The target is an acyl carrier protein from Salinibacterium sp.

Target sequence: MEQSEFIRLIAEILEVDADTVTAESLLDDLDWDSMSNLSFIAELDDTFGITVTSDELANASTVADLFALTTRGGA

Starting nanobody, numbered sequentially along the chain: QVQLQESGGGLVQAGGSLRLSCAASGQTSGFVFIGWFRQAPGKEREFVALITWRSGSTYYADSVQGRFTISRDNAETTVYLQMNSLKPEDTAVYYCAARVRIYSGGGRLTDYWGQGTQVTVSS

Here is the predicted structure of the unmutated complex.
Amino acid sequence: MEQSEFIRLIAEILEVDADTVTAESLLDDLDWDSMSNLSFIAELDDTFGITVTSDELANASTVADLFALTTRGGA
Amino acid sequence: QVQLQESGGGLVQAGGSLRLSCAASGQTSGFVFIGWFRQAPGKEREFVALITWRSGSTYYADSVQGRFTISRDNAETTVYLQMNSLKPEDTAVYYCAARVRIYSGGGRLTDYWGQGTQVTVSS
């Protein structure tokens, strides 16, 4: 998955304009909450076959941190 | 559009079991997940369980892990919550909720909620 495609997914989950989201955006600044986590889990599982853990999500601080999970989930 | 209808709530003694059903009607595709939430009096609504639509993977809140099982009917858009070993603390209104991609709305994600079903667990 391309990073720009991932950023659009994040913006879709948050229901914000993709122009307001960058790889460097802090999740705390985006109002990323537990519903955001659930949507992210479901989309990764259904779209990419990637299972993420609560620990992996808890350790993510930025959009780039979330993106990294899409490239390492199968390892 | 999607409509969600919960059923199966009621009064049960502690240690007992209940099975909730959520029937989805209207649009039958585009689901991201269907899940269950609950709200006890004076508390915030909390996540209970969800099932992802395409793969059928299940996720649970820590407070219900090992006691509740979410499942889906393969033939219908009906989701079940099997609640075992019920405790008075499980007393709440249980809501079915779904996140759905609405194709006639340009592919927007929209959340739908049922009206809720009361579960009361007596000691």

All structures here are modelled, and each effect comes from comparing predicted interfaces, with nothing measured.

## Variant 1

Q: What does R99Q in the nanobody's CDR3 do?

A: Computed binding hardly moves. Glutamine keeps arginine's hydrogen bond to the target's Ser39, so that bond apparently needs no charge. The starting sequence remains the working design.

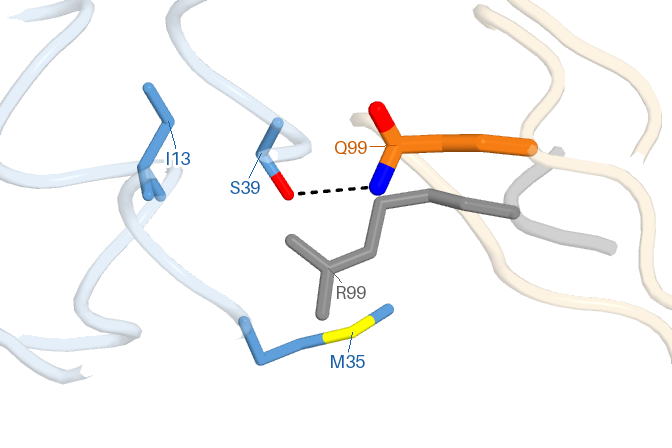
R99Q, with the old side chain gray, the new one orange, and target Ile13, Met35 and Ser39 blue. Throughout, dashed lines are the polar contacts of just the one model drawn; a bond that most other predictions lack is treated as absent in the text.

## Variant 2

Q: How do T52Y in CDR2 and R101Y and D111M in CDR3 fare together?

A: Predicted affinity is lower, and no reliable pose emerges. In the working design, Thr52 sits against the target's Ala42 and hydrogen-bonds to its Asp46, while Arg101 forms a salt bridge with its Glu12. Crowding or lost charge pairing could be responsible. The swaps are dropped.

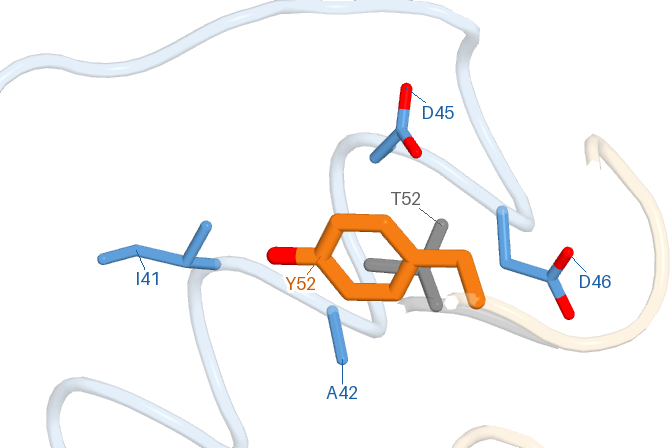
T52Y beside target Ile41, Ala42, Asp45 and Asp46.

## Variant 3

Q: What about F33L in CDR1 with R101L?

A: Computed binding goes down, and the model cannot place the nanobody with confidence. The swaps remove an aromatic ring lying on the target's Met35, Ser39 and Ala42, plus the charge that pairs with its Glu12. Either loss may matter, and neither swap is kept.

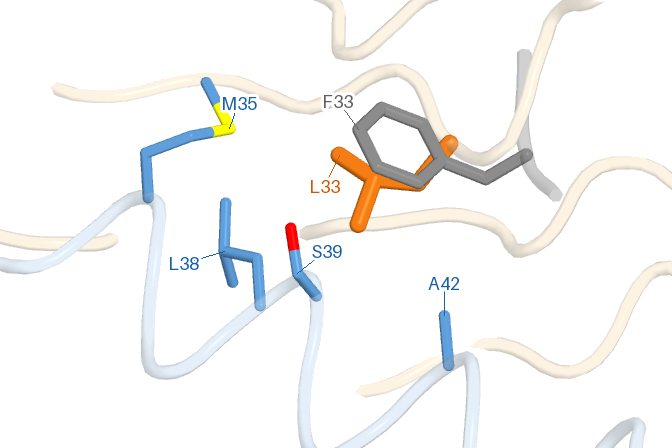
F33L near target Met35, Leu38, Ser39 and Ala42.

## Variant 4

Q: What happens when F33V joins Y59W in CDR2?

A: The pair has lower predicted affinity and is discarded. With the pose uncertain, the new contacts are unknown. Valine offers less packing surface than Phe33, and tryptophan may not reproduce Tyr59's fit against the target's Ile41 or its hydrogen bond to Asp45.

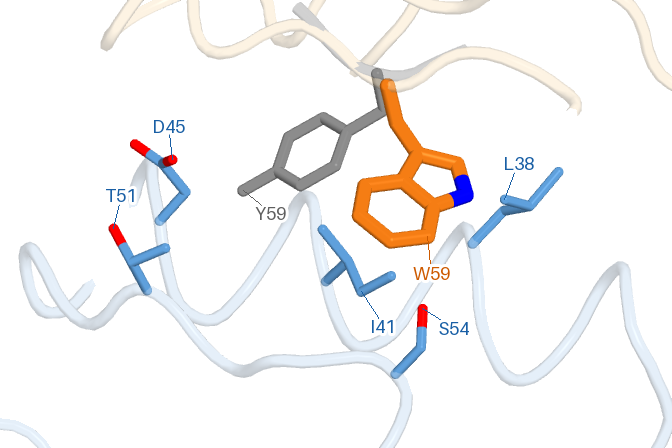
Y59W laid onto the earlier design's pose, near target Leu38, Ile41, Asp45 and Thr51.

## Variant 5

Q: Do R54Q and Y59F, both in CDR2, change anything?

A: Predicted affinity stays about level, so neither is adopted. Gln54 retains a backbone hydrogen bond and packing with the target's Asp46. Phe59 lacks the hydroxyl that bonded to target Asp45, but rests on Ile41 and Thr51. The nanobody's Thr52 picks up a bond to Asp45, perhaps compensating.

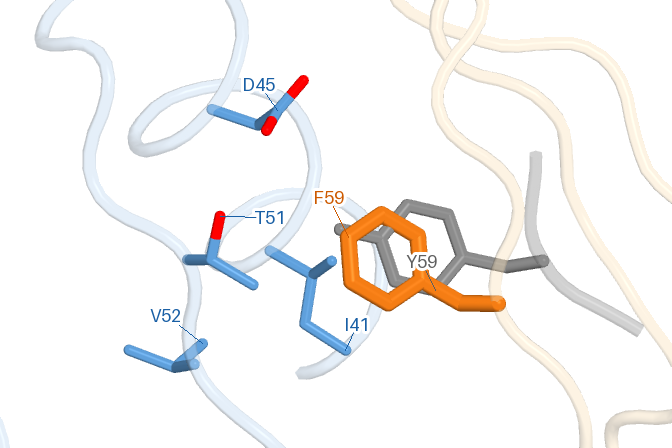
Y59F among target Ile41, Asp45, Thr51 and Val52.

## Variant 6

Q: What comes of R101G with L109F in CDR3?

A: Computed binding is essentially unchanged. Glycine gives up the salt bridge to the target's Glu12. Phe109, replacing a leucine that only grazed the target, packs against Ile13 and bonds through its backbone to Glu15. Gain and loss may cancel, and the working design stands.

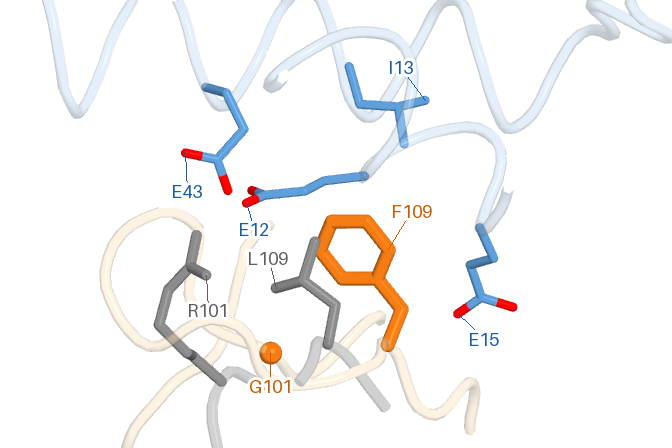
L109F and R101G with target Glu12, Ile13, Glu15 and Glu43.

## Variant 7

Q: How does the combination of F33L, Y59F and G107Y in CDR3 do?

A: Computed binding goes down, with no dependable pose, and the variant is set aside. Y59F was tolerated in variant 5, so suspicion falls on losing the Phe33 ring or on adding bulk at Gly107, which had no stable contact with the target.

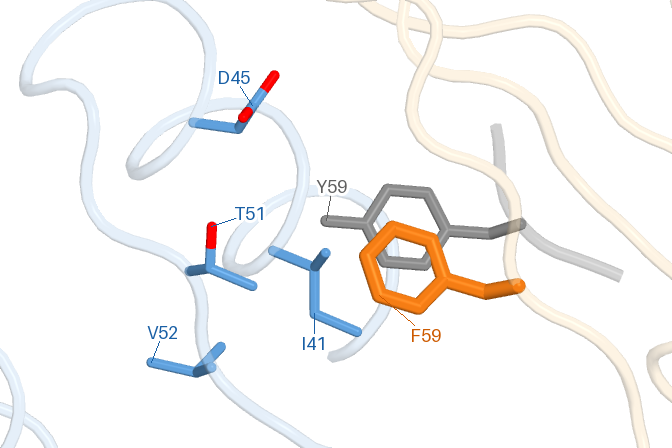
Y59F near target Ile41, Asp45, Thr51 and Val52.

## Variant 8

Q: What follows from V32L in CDR1, R99T and G107K?

A: There is little change in predicted affinity. Leu32 reaches farther than valine, packing against the target's Ser39, Ala42, Glu43 and Asp46, and Lys107 pairs with Glu43. However, Thr99 loses the bond to target Ser39, and Arg101 trades Glu12 for Asp46. These shifts seem to balance, and none of the swaps is retained.

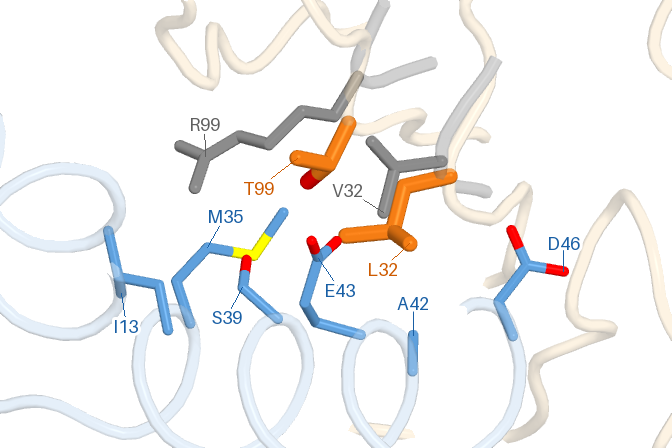
V32L and R99T with target Ile13, Met35, Ser39, Ala42, Glu43 and Asp46.

## Variant 9

Q: Where do T52Y, R54K and G107H lead?

A: Predicted affinity is lower and the pose is unresolved, so the swaps are dropped. Both variants containing T52Y behave this way, hinting that a large ring fits poorly where threonine meets the target's Ala42 and Asp46. Neither variant isolates that swap.

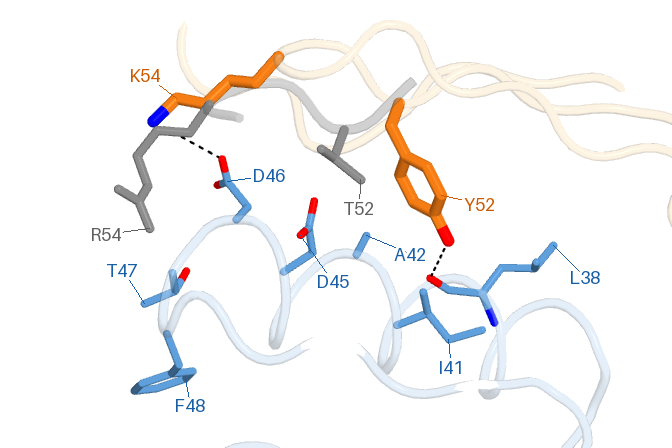
T52Y and R54K near target Ile41, Ala42, Asp45 and Asp46.

## Variant 10

Q: What is the effect of R54I with D111Y?

A: Computed binding goes up sharply, and this becomes the working design. Ile54 preserves the backbone hydrogen bond and packing with the target's Asp46. Tyr111 packs against target Met35, which aspartate only brushed. Replacing a negative charge with a ring plausibly suits this greasy spot on an acidic protein, although the two swaps share the credit.

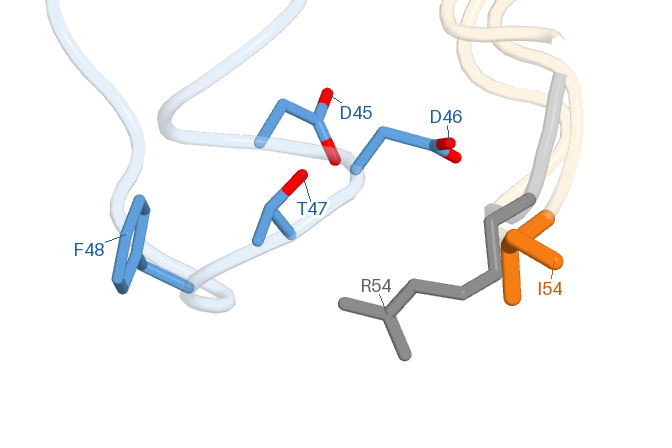
R54I beside target Asp45, Asp46, Thr47 and Phe48.

## Variant 11

Q: How do Y59P and R101K perform?

A: Predicted affinity is much lower, and both are rejected. Proline nearly loses touch with the target's Ile41, cannot bond to Asp45 as tyrosine did, and may distort the nanobody's backbone. Arg101 pairs with both target Glu12 and Glu43 in the working design, whereas lysine reaches only Glu12.

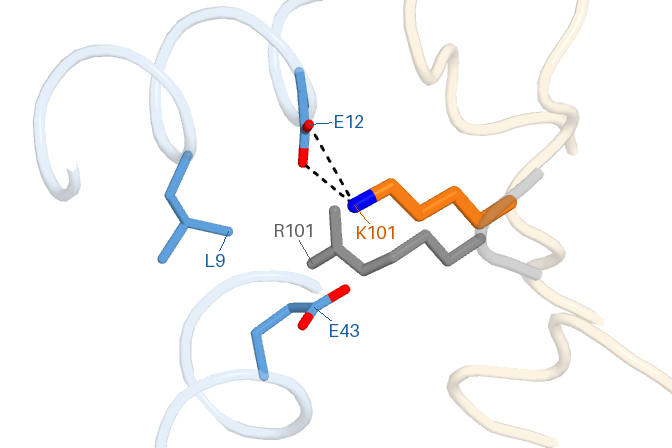
R101K with target Leu9, Glu12 and Glu43.

## Variant 12

Q: What does R99N do on its own?

A: It brings a large rise in computed binding and joins the working design. Asparagine keeps the hydrogen bond to the target's Ser39 but gives up arginine's links to Ile13 and Glu15. The nanobody's Phe33, Tyr59 and Arg108 gain packing on target Leu38, Asp45 and Glu15, respectively. A compact polar side chain may let its neighbours settle closer; the longer glutamine brought no gain, though in an earlier background.

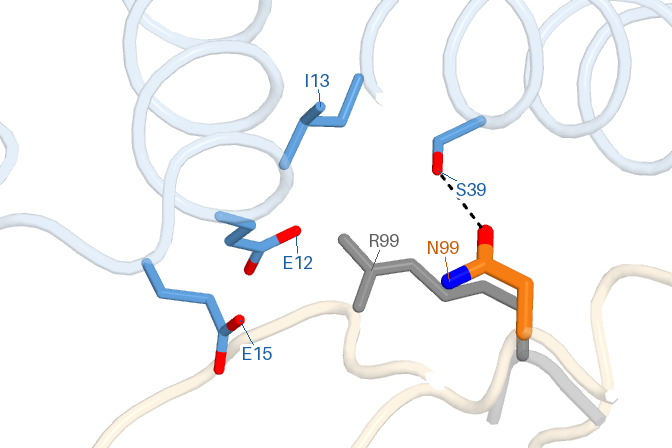
R99N near target Glu12, Ile13, Glu15 and Ser39.

## Variant 13

Q: What results from S55R in CDR2 with G107S and L109I?

A: Predicted affinity is higher, and all three enter the working design. Arg55 trades serine's bonds to the target's Asp45 and Asp46 side chains for a bond to the Asp45 backbone and packing on Asp46. Ser107 adds a hydrogen bond to target Glu12, which glycine scarcely reached. Ile109 keeps leucine's backbone bond to Glu12 and contact with Ile13, and now packs on Glu12 too. Both loops may contribute.

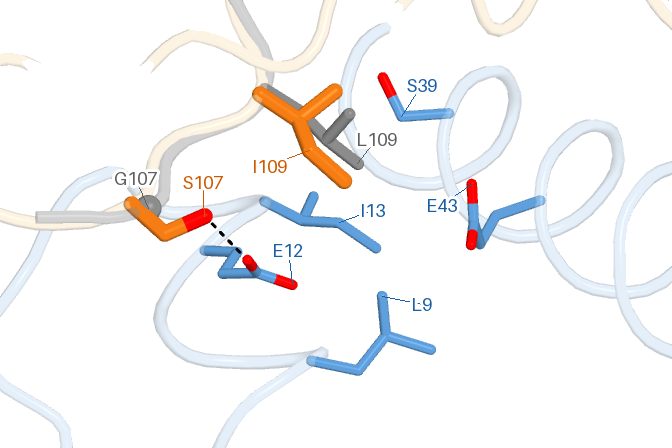
L109I and G107S with target Leu9, Glu12, Ile13, Ser39 and Glu43.

## Variant 14

Q: Does R108A in CDR3 make a difference?

A: Computed binding holds steady. Alanine still touches the target's Glu15 but cannot form arginine's salt bridge, suggesting that this charge pair adds little. The working design keeps Arg108.

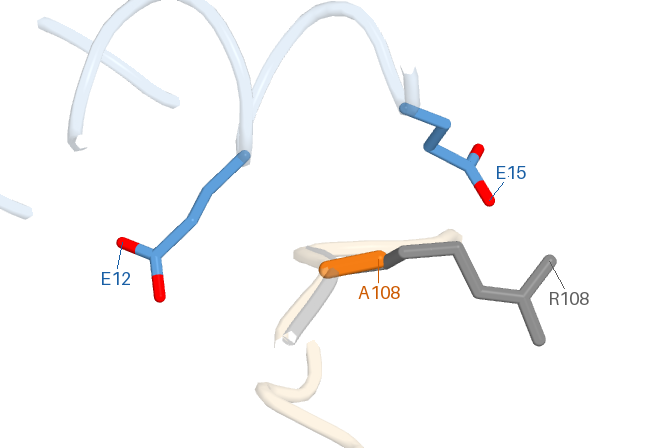
R108A beside target Glu12 and Glu15.

## Variant 15

Q: And G56S in CDR2 with R108N?

A: Predicted affinity is about the same, and neither is carried forward. Ser56, like glycine, only skims the target's Asp46. Asn108 stays against Glu15 on a target loop, again without the salt bridge.

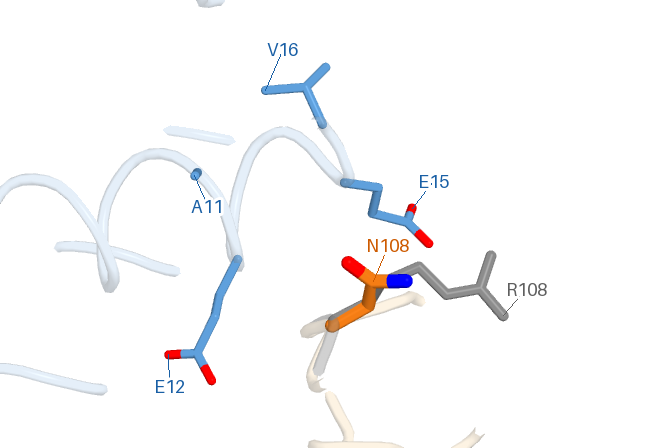
R108N near target Ala11, Glu12, Glu15 and Val16.

## Variant 16

Q: What do R55I and R101S do together?

A: Computed binding goes down steeply, and the pair is discarded. Ile55 still holds the target's Asp46 but loses the bond to the Asp45 backbone. Ser101 makes no lasting contact, forfeiting the salt bridges to target Glu12 and Glu43. Removing two positive charges probably costs attraction to this acidic surface, though their shares are unknown.

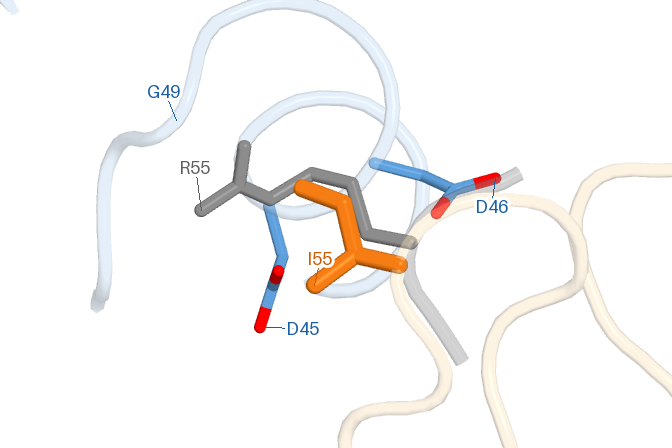
R55I with target Asp45, Asp46 and Gly49.

## Variant 17

Q: How does V32I fare alongside R108Y?

A: Predicted affinity barely shifts, so the working design stays. Ile32 covers the target's Ala42 and Glu43 just as valine does. Tyr108 leans on target Glu15, further suggesting that this position accepts varied side chains.

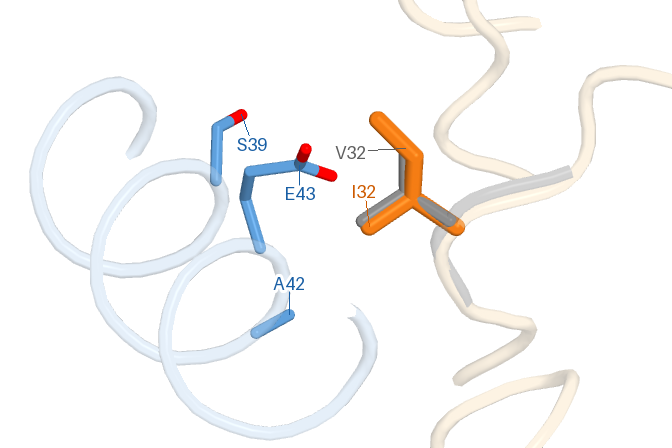
V32I near target Ser39, Ala42 and Glu43.

## Variant 18

Q: What happens with L50N in CDR2?

A: Computed binding remains comparable, and the swap is not kept. By this stage Leu50 makes only glancing contact with the target's Leu38, as does asparagine. That may explain why a polar group is tolerated beside a hydrophobic residue.

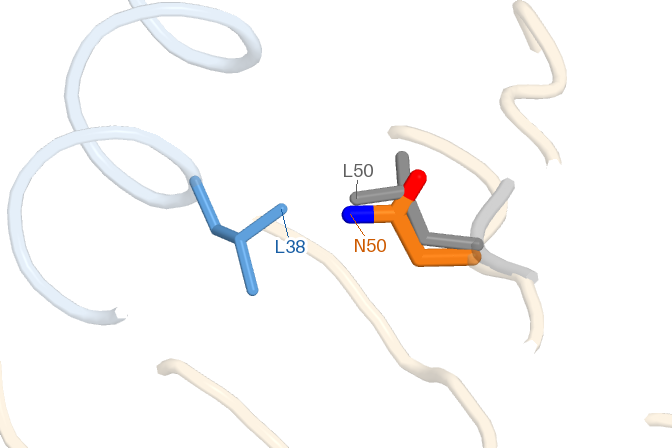
L50N beside target Leu38.

## Variant 19

Q: What is the result of Y111F?

A: Predicted affinity is roughly equal, and Tyr111 stays. Phenylalanine loses the hydrogen bonds to the target's Ser39 and Met35 backbone but still packs on Met35. The ring therefore seems to matter more than the hydroxyl.

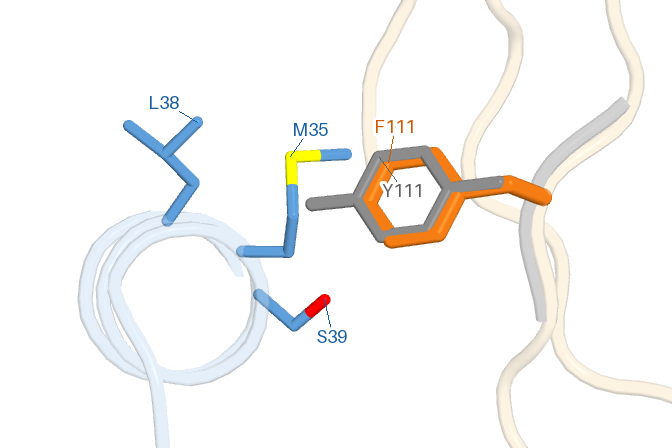
Y111F with target Met35, Leu38 and Ser39.

## The design and its target

The best design overall is variant 13, carrying R54I, S55R, R99N, G107S, L109I and D111Y. Its interface is modelled with confidence, and its predicted affinity is far higher than at the start.

Final sequence: QVQLQESGGGLVQAGGSLRLSCAASGQTSGFVFIGWFRQAPGKEREFVALITWIRGSTYYADSVQGRFTISRDNAETTVYLQMNSLKPEDTAVYYCAANVRIYSGGSRITYYWGQGTQVTVSS

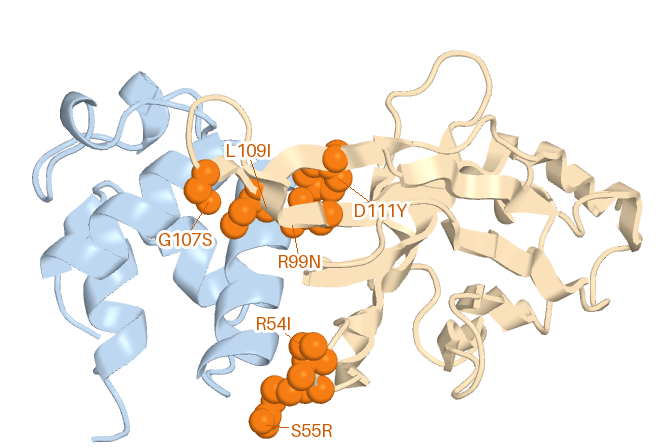
The whole final complex, with the target pale blue, the nanobody pale orange and side chains that differ from the start as orange spheres.

The predictions favor aromatic cover for the target's helical patch of Met35, Leu38, Ile41 and Ala42. The nanobody supplies it through Phe33, Tyr59, framework residues Phe37, Phe47 and Trp113, and either tyrosine or phenylalanine at 111. Beside this patch, the target's Ser39 is best met by a short, neutral hydrogen-bonding residue, Asn99, the only single swap to raise computed binding.

At the acidic edges, the predictions favor hydrogen bonds and well-placed positive charge. CDR2 holds the target's Asp45 and Asp46 with the hydroxyls of Thr52, Ser57 and Tyr59 and the backbone of residues 53 to 55, with isoleucine at 54 and arginine at 55. In CDR3, Arg101 bridges target Glu12 and Glu43, while the small polar Ser107 and hydrophobic Ile109 secure the stretch at Glu12 and Ile13. Nanobody positions 32, 50, 56 and 108 tolerate the substitutions tried.

The predictions argue against shrinking Phe33, putting a large ring at 52 or proline at 59, and removing the arginines at 55 and 101 together. Each warning comes from combined swaps, so no single one is shown to be the cause.